Student: Which surface does this nanobody cover? Its target is a domain of unknown function from Eubacteriales, described from an E. rectale gene.

Target: MGTENLKRHIYDTVKEWQMKIGSLDESIGLYYPAESLKSLLGLEQSATRRQLDGALEKFCREVYPQLGETAFSCQGERYCIEIPEKGCAYIAEEIPEPEFLKNFLSAISDGEHSLERVRRCFSDFADKYGESYREEDREAEGMGCVFCFENDDFEPYVYCVESDEFGLTYHRFTREDYEELSR

Starting binder: EVQLVESGGGVVQPGGSLRLSCAASGFTFRGYKMYWYRQAAGIERELIASIDYLGITNYVDSVKGRFTISRDNSENTMYLQMNSLRAEDTGLYYCTAKADSLLNPEEPFKTYWGQGTLVTVSS

A model of the two together, with the target as the first chain:
């Protein structure tokens, strides 16, 4: 139970990487603030470095059958979790591409860098499945324009999208992470 | 700790060339869209070029055709090749990385800045 949230986050992050850049079995280092790892591992923020490292060692052992020999390192309050080629290959083969994310990445990578393309992506997908979404301008808070589907079971991520003269950038969060960030 | 360290700035005559480097550490460099900004004295920082994770580049009109941005993911380094330099290119050049969702659930849109490298184009 204490490792399931981090495992899910790693799977989602590596799958997103593979969908964006097309690299399917290359090793990768994922960087996390210590605070984020404590949350994903179900630790209190007051947890010591020794406690966090112990939880990460347990995590690495628990995911070995699927991901192979993962490792972590730490510099200050920032950790790197290394996912070996075997683990990346496992994710590429066994974890399906999320349908909405595929459509969203297509919309955001279009040469016409427009929030309207993002809006259409959400509205079309919502209409296709009889769902609804909401959009909120959070530029003043440094979060860009925020999109999410109303039904968490349908699509659990909140999408923050920012536009500049060179294109769109985005960040997606679980609802829990977004609520914590936006307080 | 995220670090971006620029190098390669210097003094050059008009028409000359310089190659700037930005060495990156502390984040998943390959997954980040990277940017060059410049700042002339008394002016706001100006975005001049970007390169994304697929190697797709963008430039403002004033440098298009003269500057080339590139990246070497195996060395965690971004470059700016500046040719046909002009006096108006003088300024402090910064590399930046803007956080996005690729491989990091960190703060949205936080911009990491280097300390800058000075380019002086003078006759």
């Amino acid at each position: 139970m204490g490792t399931e949230n981090l495992k899910r986050h790693i799977y989602d992050t590596v799958k997103e990487w593979q969908m964006k850049i097309g690299s399917l079995d290359e090793s990768i280092g994922l960087y996390y603030p210590a605070e984020s790892l404590k949350s994903l591992l179900g630790l209190e923020q007051s947890a010591t470095r020794r406690q966090l490292d112990g939880a990460l060692e347990k995590f690495c052992r628990e995911v070995y059958p699927q991901l192979g020999e993962t490792a972590f390192s730490c510099q200050g309050e920032r950790y790197c979790i290394e996912i070996p080629e075997k683990g990346c290959a496992y994710i590429a083969e066994e974890i399906p591409e999320p349908e909405f994310l595929k459509n969203f990445l297509s919309a955001i990578s279009d040469g016409e860098h427009s929030l309207e393309r993002v809006r259409r992506c959400f509205s079309d997908f919502a209409d296709k499945y009889g769902e609804s979404y909401r959009e909120e301008d959070r530029e003043a808070e440094g979060m860009g324009c925020v999109f999410c589907f109303e039904n968490d079971d349908f699509e659990p991520y909140v999408y923050c999208v920012e536009s500049d003269e060179f294109g769109l950038t985005y960040h997606r969060f679980t609802r829990e992470d977004y609520e914590e960030l936006s307080r | 700790e995220v670090q971006l360290v620029e190098s390669g700035g210097g003094v050059v005559q008009p028409g000359g060339s310089l190659r700037l480097s930005c060495a990156a550490s502390g984040f998943t460099f390959r997954g980040y869209k990277m940017y060059w900004y410049r700042q002339a004295a008394g002016i706001e920082r100006e975005l001049i070029a970007s390169i994304d994770y697929l190697g797709i580049t963008n430039y403002v009109d004033s440098v298009k055709g003269r500057f080339t941005i590139s990246r070497d993911n195996s060395e965690n380094t971004m470059y700016l090749q500046m040719n046909s330099l002009r006096a108006e290119d003088t300024g402090l050049y910064y590399c930046t990385a803007k956080a996005d969702s690729l491989l990091n659930p960190e703060e949205p849109f936080k911009t990491y800045w280097g300390q800058g490298t000075l380019v002086t184009v003078s006759s």

Tutor: It covers several strands and their flanking helices and loops. CDR3 lies along the target's T169–F173 strand, CDR1 meets target W17 and I28, and CDR2 and the framework surround target F166. Numbering is sequential along each chain, not by an antibody scheme. All structures and binding effects here are computed, not measured.

Student: Binder S101 rests against target Y170, with their backbones hydrogen-bonded. Suppose S101Y were introduced. What would happen to binding?

Tutor: Probably little change, so the starting design remains the current lead. The pose shifts and the tyrosine meets target F173 and L181, perhaps offsetting the loss of the backbone bond and of binder E106's salt bridge to target R78.

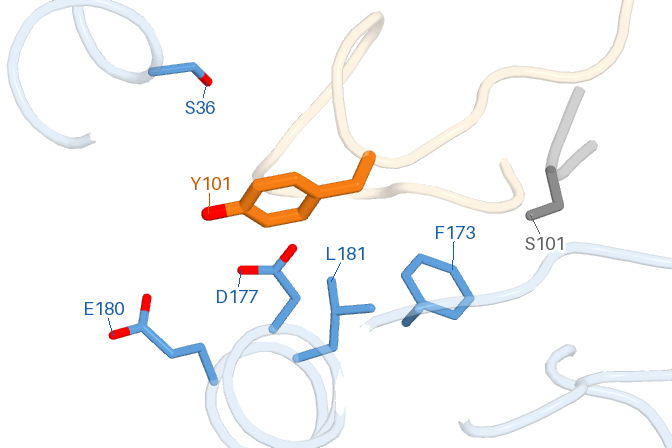
S101Y near target F173 and L181, with the old binder overlaid on the new pose, the old side chain gray, the new orange and target residues blue. Only one of the repeated predictions is pictured each time, with dashes for its possible hydrogen bonds; a bond that most other predictions lack is treated as absent in the text.

Student: Binder Y53 touches target K20 and I21, N58 touches target F166, and D100 grazes target K20, Y170 and H171. Is binding gained or reduced with Y53F+N58D+D100T?

Tutor: Reduced, by prediction. F53 and D58 keep the same partners, and T100 hydrogen-bonds to target K20. These contacts don't explain the decline.

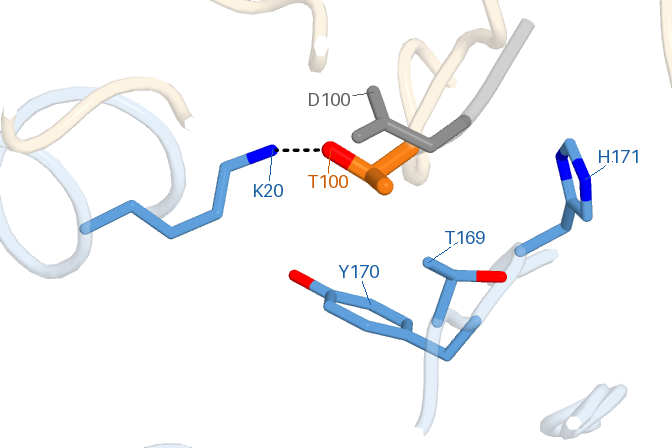
D100T beside target K20, T169, Y170 and H171.

Student: Binder N104 has a backbone hydrogen bond with target H171. How would you rate N104I?

Tutor: Most likely neutral. Isoleucine trades that bond for contact with target D177, while binder F109 picks up target H171, possibly an even exchange.

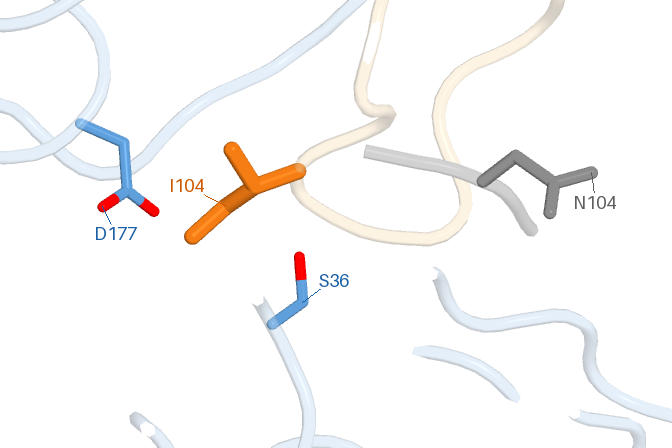
N104I near target S36 and D177, with the old binder overlaid on the new pose.

Student: Binder Y35 only brushes target D164 and T169. After Y35A, does the nanobody bind more or less avidly?

Tutor: Less avidly, the prediction suggests. Alanine has no lasting target contact. The ring may support neighbouring binder residues, so sparse contact needn't make it dispensable.

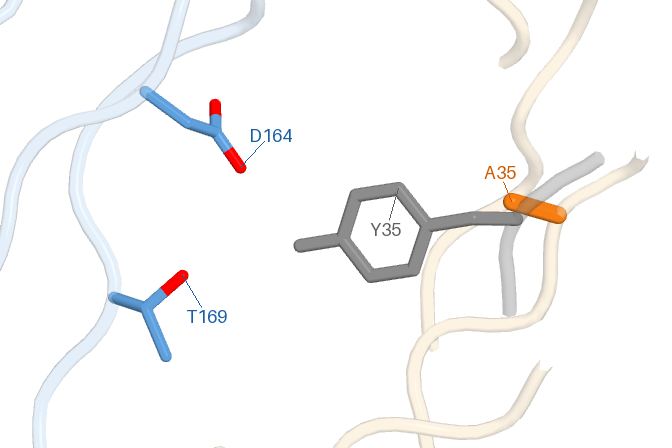
Y35A beside target D164 and T169.

Student: Binder K33 skims target F166, G167 and T169, L102 leans on target W17, and N104 bonds to target H171. What would K33R+L102T+N104F do?

Tutor: Little change is expected. R33 settles against target T169 and F104 reaches target H9, S36 and L40, but T102 gives up target W17. Gains and losses may cancel.

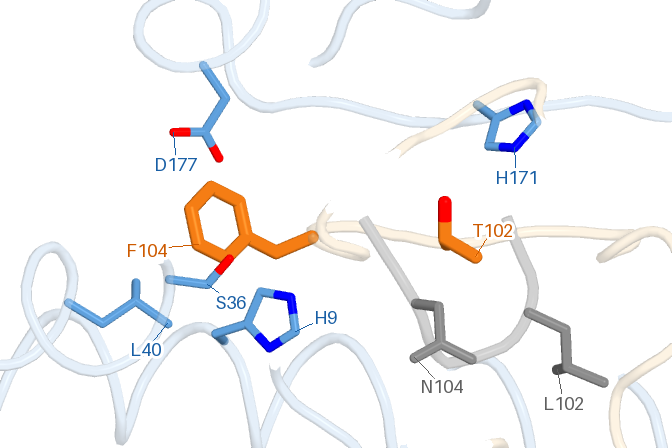
N104F and L102T near target H9, S36, L40 and H171, with the old binder overlaid on the new pose.

Student: Given binder K33's light contact around target T169, is binding gained or reduced with K33W?

Tutor: Greatly reduced, in the prediction. No reliable binding arrangement emerges, so there are no contacts to interpret. A rigid indole may not fit where flexible lysine and arginine do.

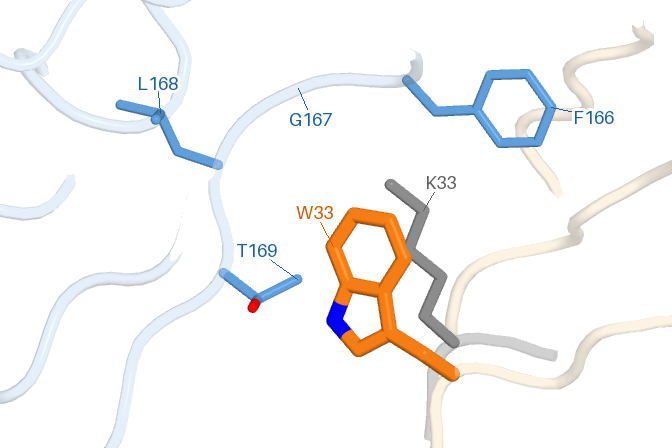
K33W beside target F166, G167, L168 and T169.

Student: Binder F27 grazes target Y31 and R78, while S50 touches target F166 and K33 skims it. How does F27I+K33Y+S50V rate?

Tutor: Very harmful, most likely. Again the binder cannot be placed with confidence. Another aromatic at its position 33 suggests crowding, though either companion edit could contribute.

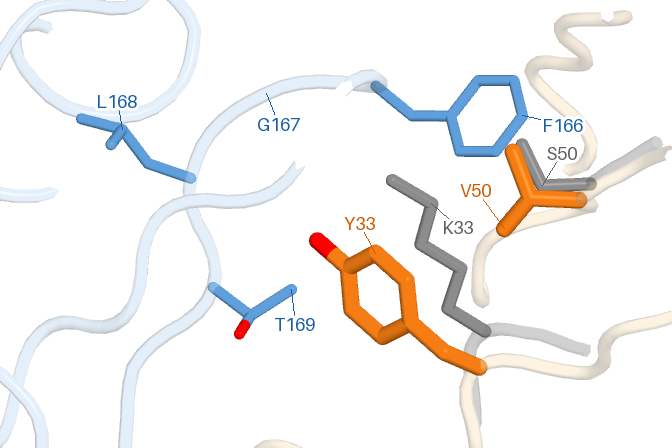
K33Y and S50V near target F166, G167, L168 and T169.

Student: Binder Y53 meets target K20 and I21, L102 meets target W17, and N104 bonds to target H171. Is binding more or less avid after Y53F+L102N+N104F?

Tutor: Apparently neither; predicted binding holds level. F53 keeps its partners, N102 contacts target R172 and hydrogen-bonds to its backbone, and F104 merely brushes target Y31. The new bond may compensate for the lost one.

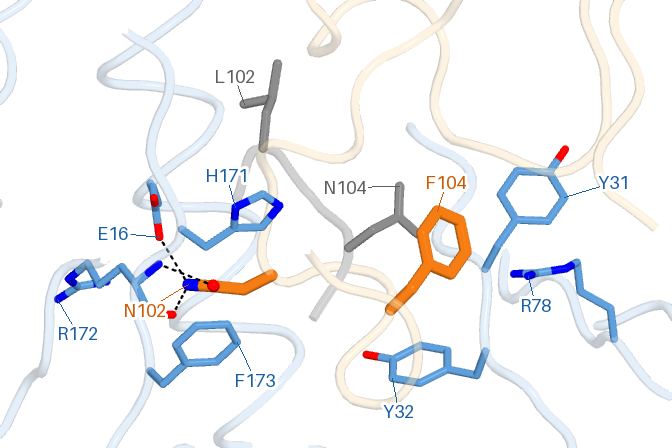
N104F and L102N near target Y31, H171 and R172.

Student: Binder G31 hardly reaches target W17, and S50 sits against target F166. Suppose we introduce G31Q+S50T?

Tutor: Binding is predicted to weaken. Q31 lies against target W17 and I28, and T50 retains target F166, but binder V60 loses it. Branching at binder position 50 might disturb that patch, though neither edit is tested alone.

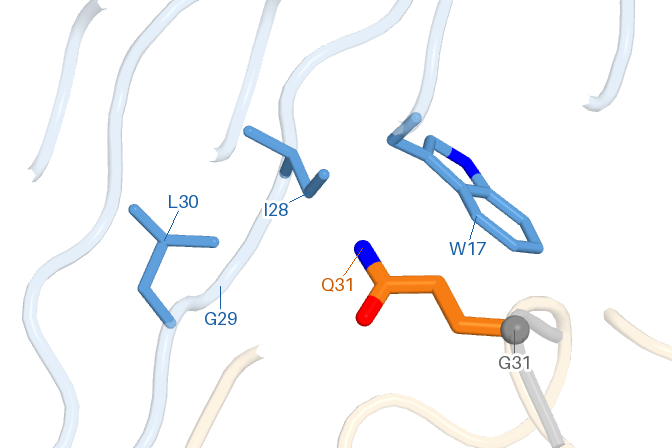
G31Q beside target W17, I28, G29 and L30.

Student: Binder N58 touches target F166, and P108 touches target H171, F173 and L181. Does N58D+P108M gain or reduce binding?

Tutor: Neither, as modelled. D58 keeps its partner, and M108 swaps target H171 for D177. Binder L102 and N104 gain contacts, but E106 loses its salt bridge and approaches the like-charged target E35, perhaps cancelling any benefit.

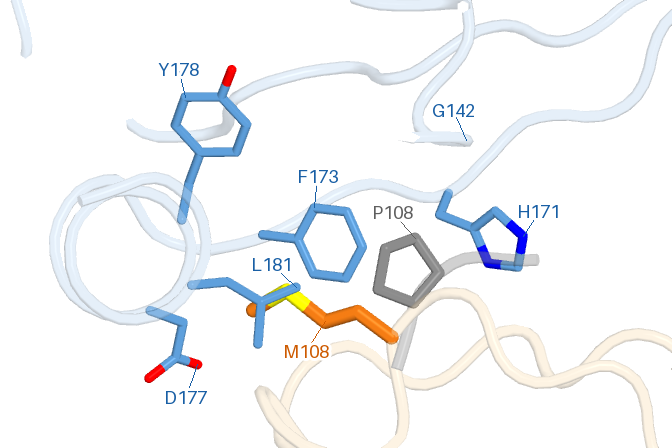
P108M near target H171, F173, D177 and L181.

Student: The current lead is still the starting binder, with N104's backbone bond to target H171. How would you rate N104P?

Tutor: Beneficial, by prediction, and it is carried into the current lead. Proline nestles against target Y32 and P33. Binder D100 gains contact with target Y170, and binder L102 with target H9 and D12. Since isoleucine brings no gain here, proline's restriction of the backbone probably matters more than hydrophobicity.

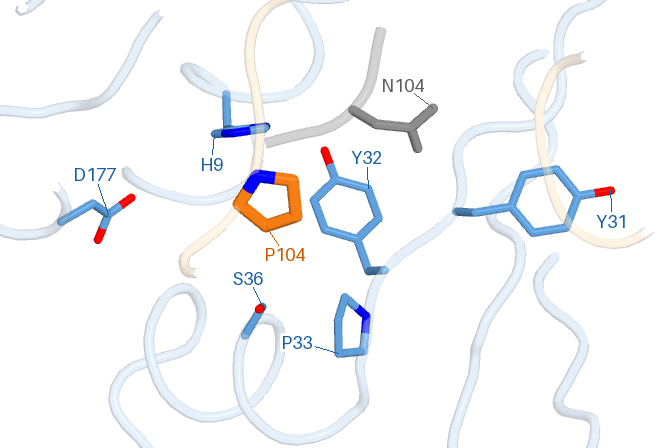
N104P near target Y32, P33 and S36, with the old binder overlaid on the new pose.

Student: Now binder Y53 touches target K20, D100 contacts target T169 and hydrogen-bonds with K20 and Y170, and binder K110 has no stable partner. Is binding more or less avid after Y53F+D100V+K110Y?

Tutor: Less avid, the prediction suggests. F53 adds target I21 and Y110 reaches target L181. V100 has backbone bonds to target K20 and Y170, but lacks aspartate's side-chain bond, which may contribute here.

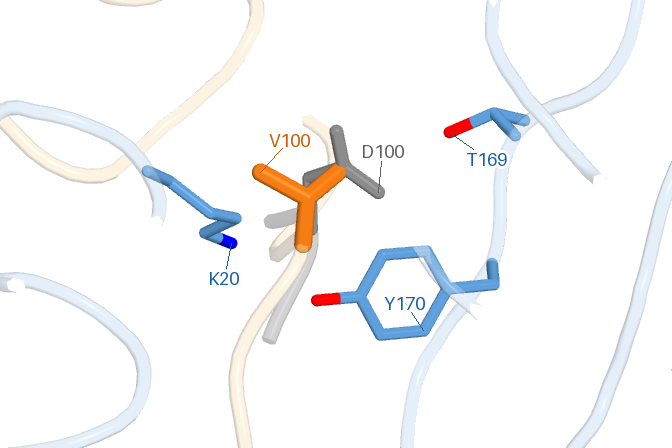
D100V beside target K20, T169 and Y170.

Student: Binder S101 pairs backbones with target Y170 and R172. Binder L103 also pairs with R172 and touches target H171 and F173, while binder Y53 meets target K20. What would Y53F+S101D+L103H do?

Tutor: Probably little to predicted binding. F53 adds target I21, D101 moves to target Y31, and H103 hydrogen-bonds with target Y31 and S36 while touching H9, T13 and Y32. The loop seems to exchange one foothold for a comparable one.

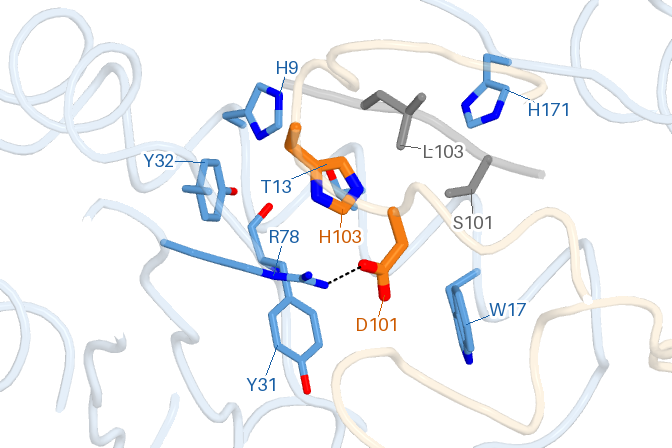
L103H and S101D near target H9, T13, Y31 and Y32.

Student: With binder D100 still bonded to target K20 and Y170, and binder K110 unengaged, is binding gained or reduced by just D100V+K110Y?

Tutor: Sharply reduced, as computed. V100 only grazes target H171, Y110 finds no steady partner, and binder V2 and L102 lose target R78 and H9, respectively. The pair fares less badly alongside Y53F, suggesting that phenylalanine helps steady the interface.

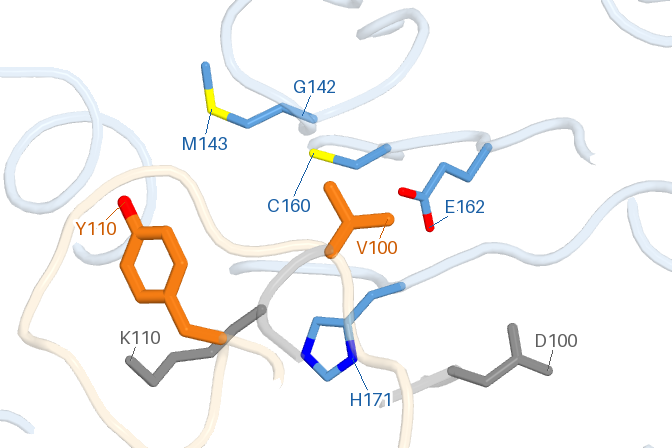
D100V and K110Y near target G142, E162 and H171, with the old binder overlaid on the new pose.

Student: Binder Y53 rests on target K20, and binder E106 now just skims target P33. How does Y53F+E106G rate?

Tutor: Beneficial, the predictions say, so both edits join N104P in the current lead. F53 contacts target K20 and I21, G106 makes a backbone hydrogen bond with target D177, and binder P105 makes one with target S36. Glycine may permit a more favorable turn, while phenylalanine suits a nonpolar patch, but their shares aren't separated here.

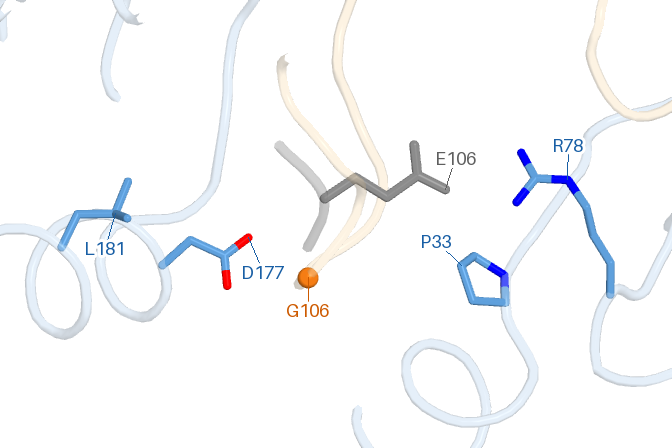
E106G near target P33, R78, D177 and L181.

Student: Binder K33 now brushes target L168 and T169. Binder D100 has a salt bridge to target K20 and hydrogen bonds with K20 and Y170, while binder K110 remains free. After K33L+D100V+K110Y, is binding more or less avid?

Tutor: More avid, by prediction, and all three are kept. L33 sits against target T169, and V100 retains the backbone bonds. Y110 lies against target E162 and H171, hydrogen-bonding to E162 and the backbone of target G142. D100V+K110Y hurts in earlier backgrounds, so K33L, E106G or both may let the loop seat the tyrosine productively.

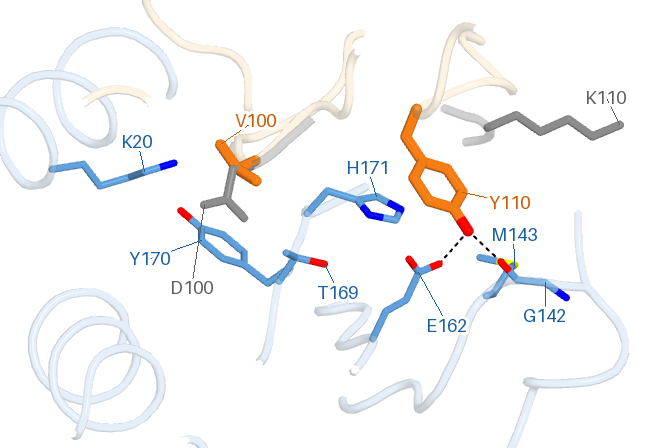
D100V and K110Y near target K20, G142, E162, Y170 and H171.

Student: Which design is best overall?

Tutor: The one carrying K33L+Y53F+D100V+N104P+E106G+K110Y. It is predicted to bind far better than the start, with a confidently modelled interface.

Final binder: EVQLVESGGGVVQPGGSLRLSCAASGFTFRGYLMYWYRQAAGIERELIASIDFLGITNYVDSVKGRFTISRDNSENTMYLQMNSLRAEDTGLYYCTAKAVSLLPPGEPFYTYWGQGTLVTVSS

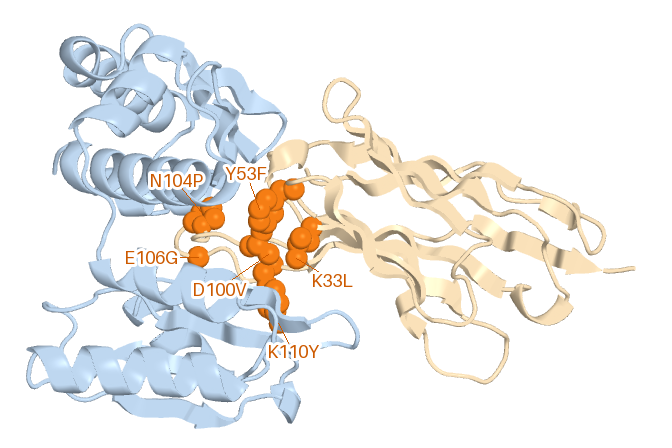
The whole final complex, with the target pale blue, the binder pale orange and side chains that differ from the start as orange spheres.

Student: What does this target want from a binder?

Tutor: The predictions favor a CDR3 whose backbone at 100, 101 and 103 bonds to the target's Y170–R172 strand. Loop shape appears central, with proline at binder 104 against target Y32 and P33, and glycine at 106 beside target D177. They also favor phenylalanine at binder 53 against target K20 and I21 and, in this setting, leucine at 33, valine at 100 and tyrosine at 110 together.

Around that core, binder T28 covers target W17 and I28, and binder L47, S50, N58 and V60 enclose target F166. Binder R30, K98 and E107 supply opposite charges for target E26, E162 and R78, respectively.

The predictions disfavor aromatics at binder 33, trimming Y35 to alanine, and D100V+K110Y without its supporting edits. Branched residues at binder 50 are suspect, though only tried in combinations. Extra contacts alone do not assure better predicted binding.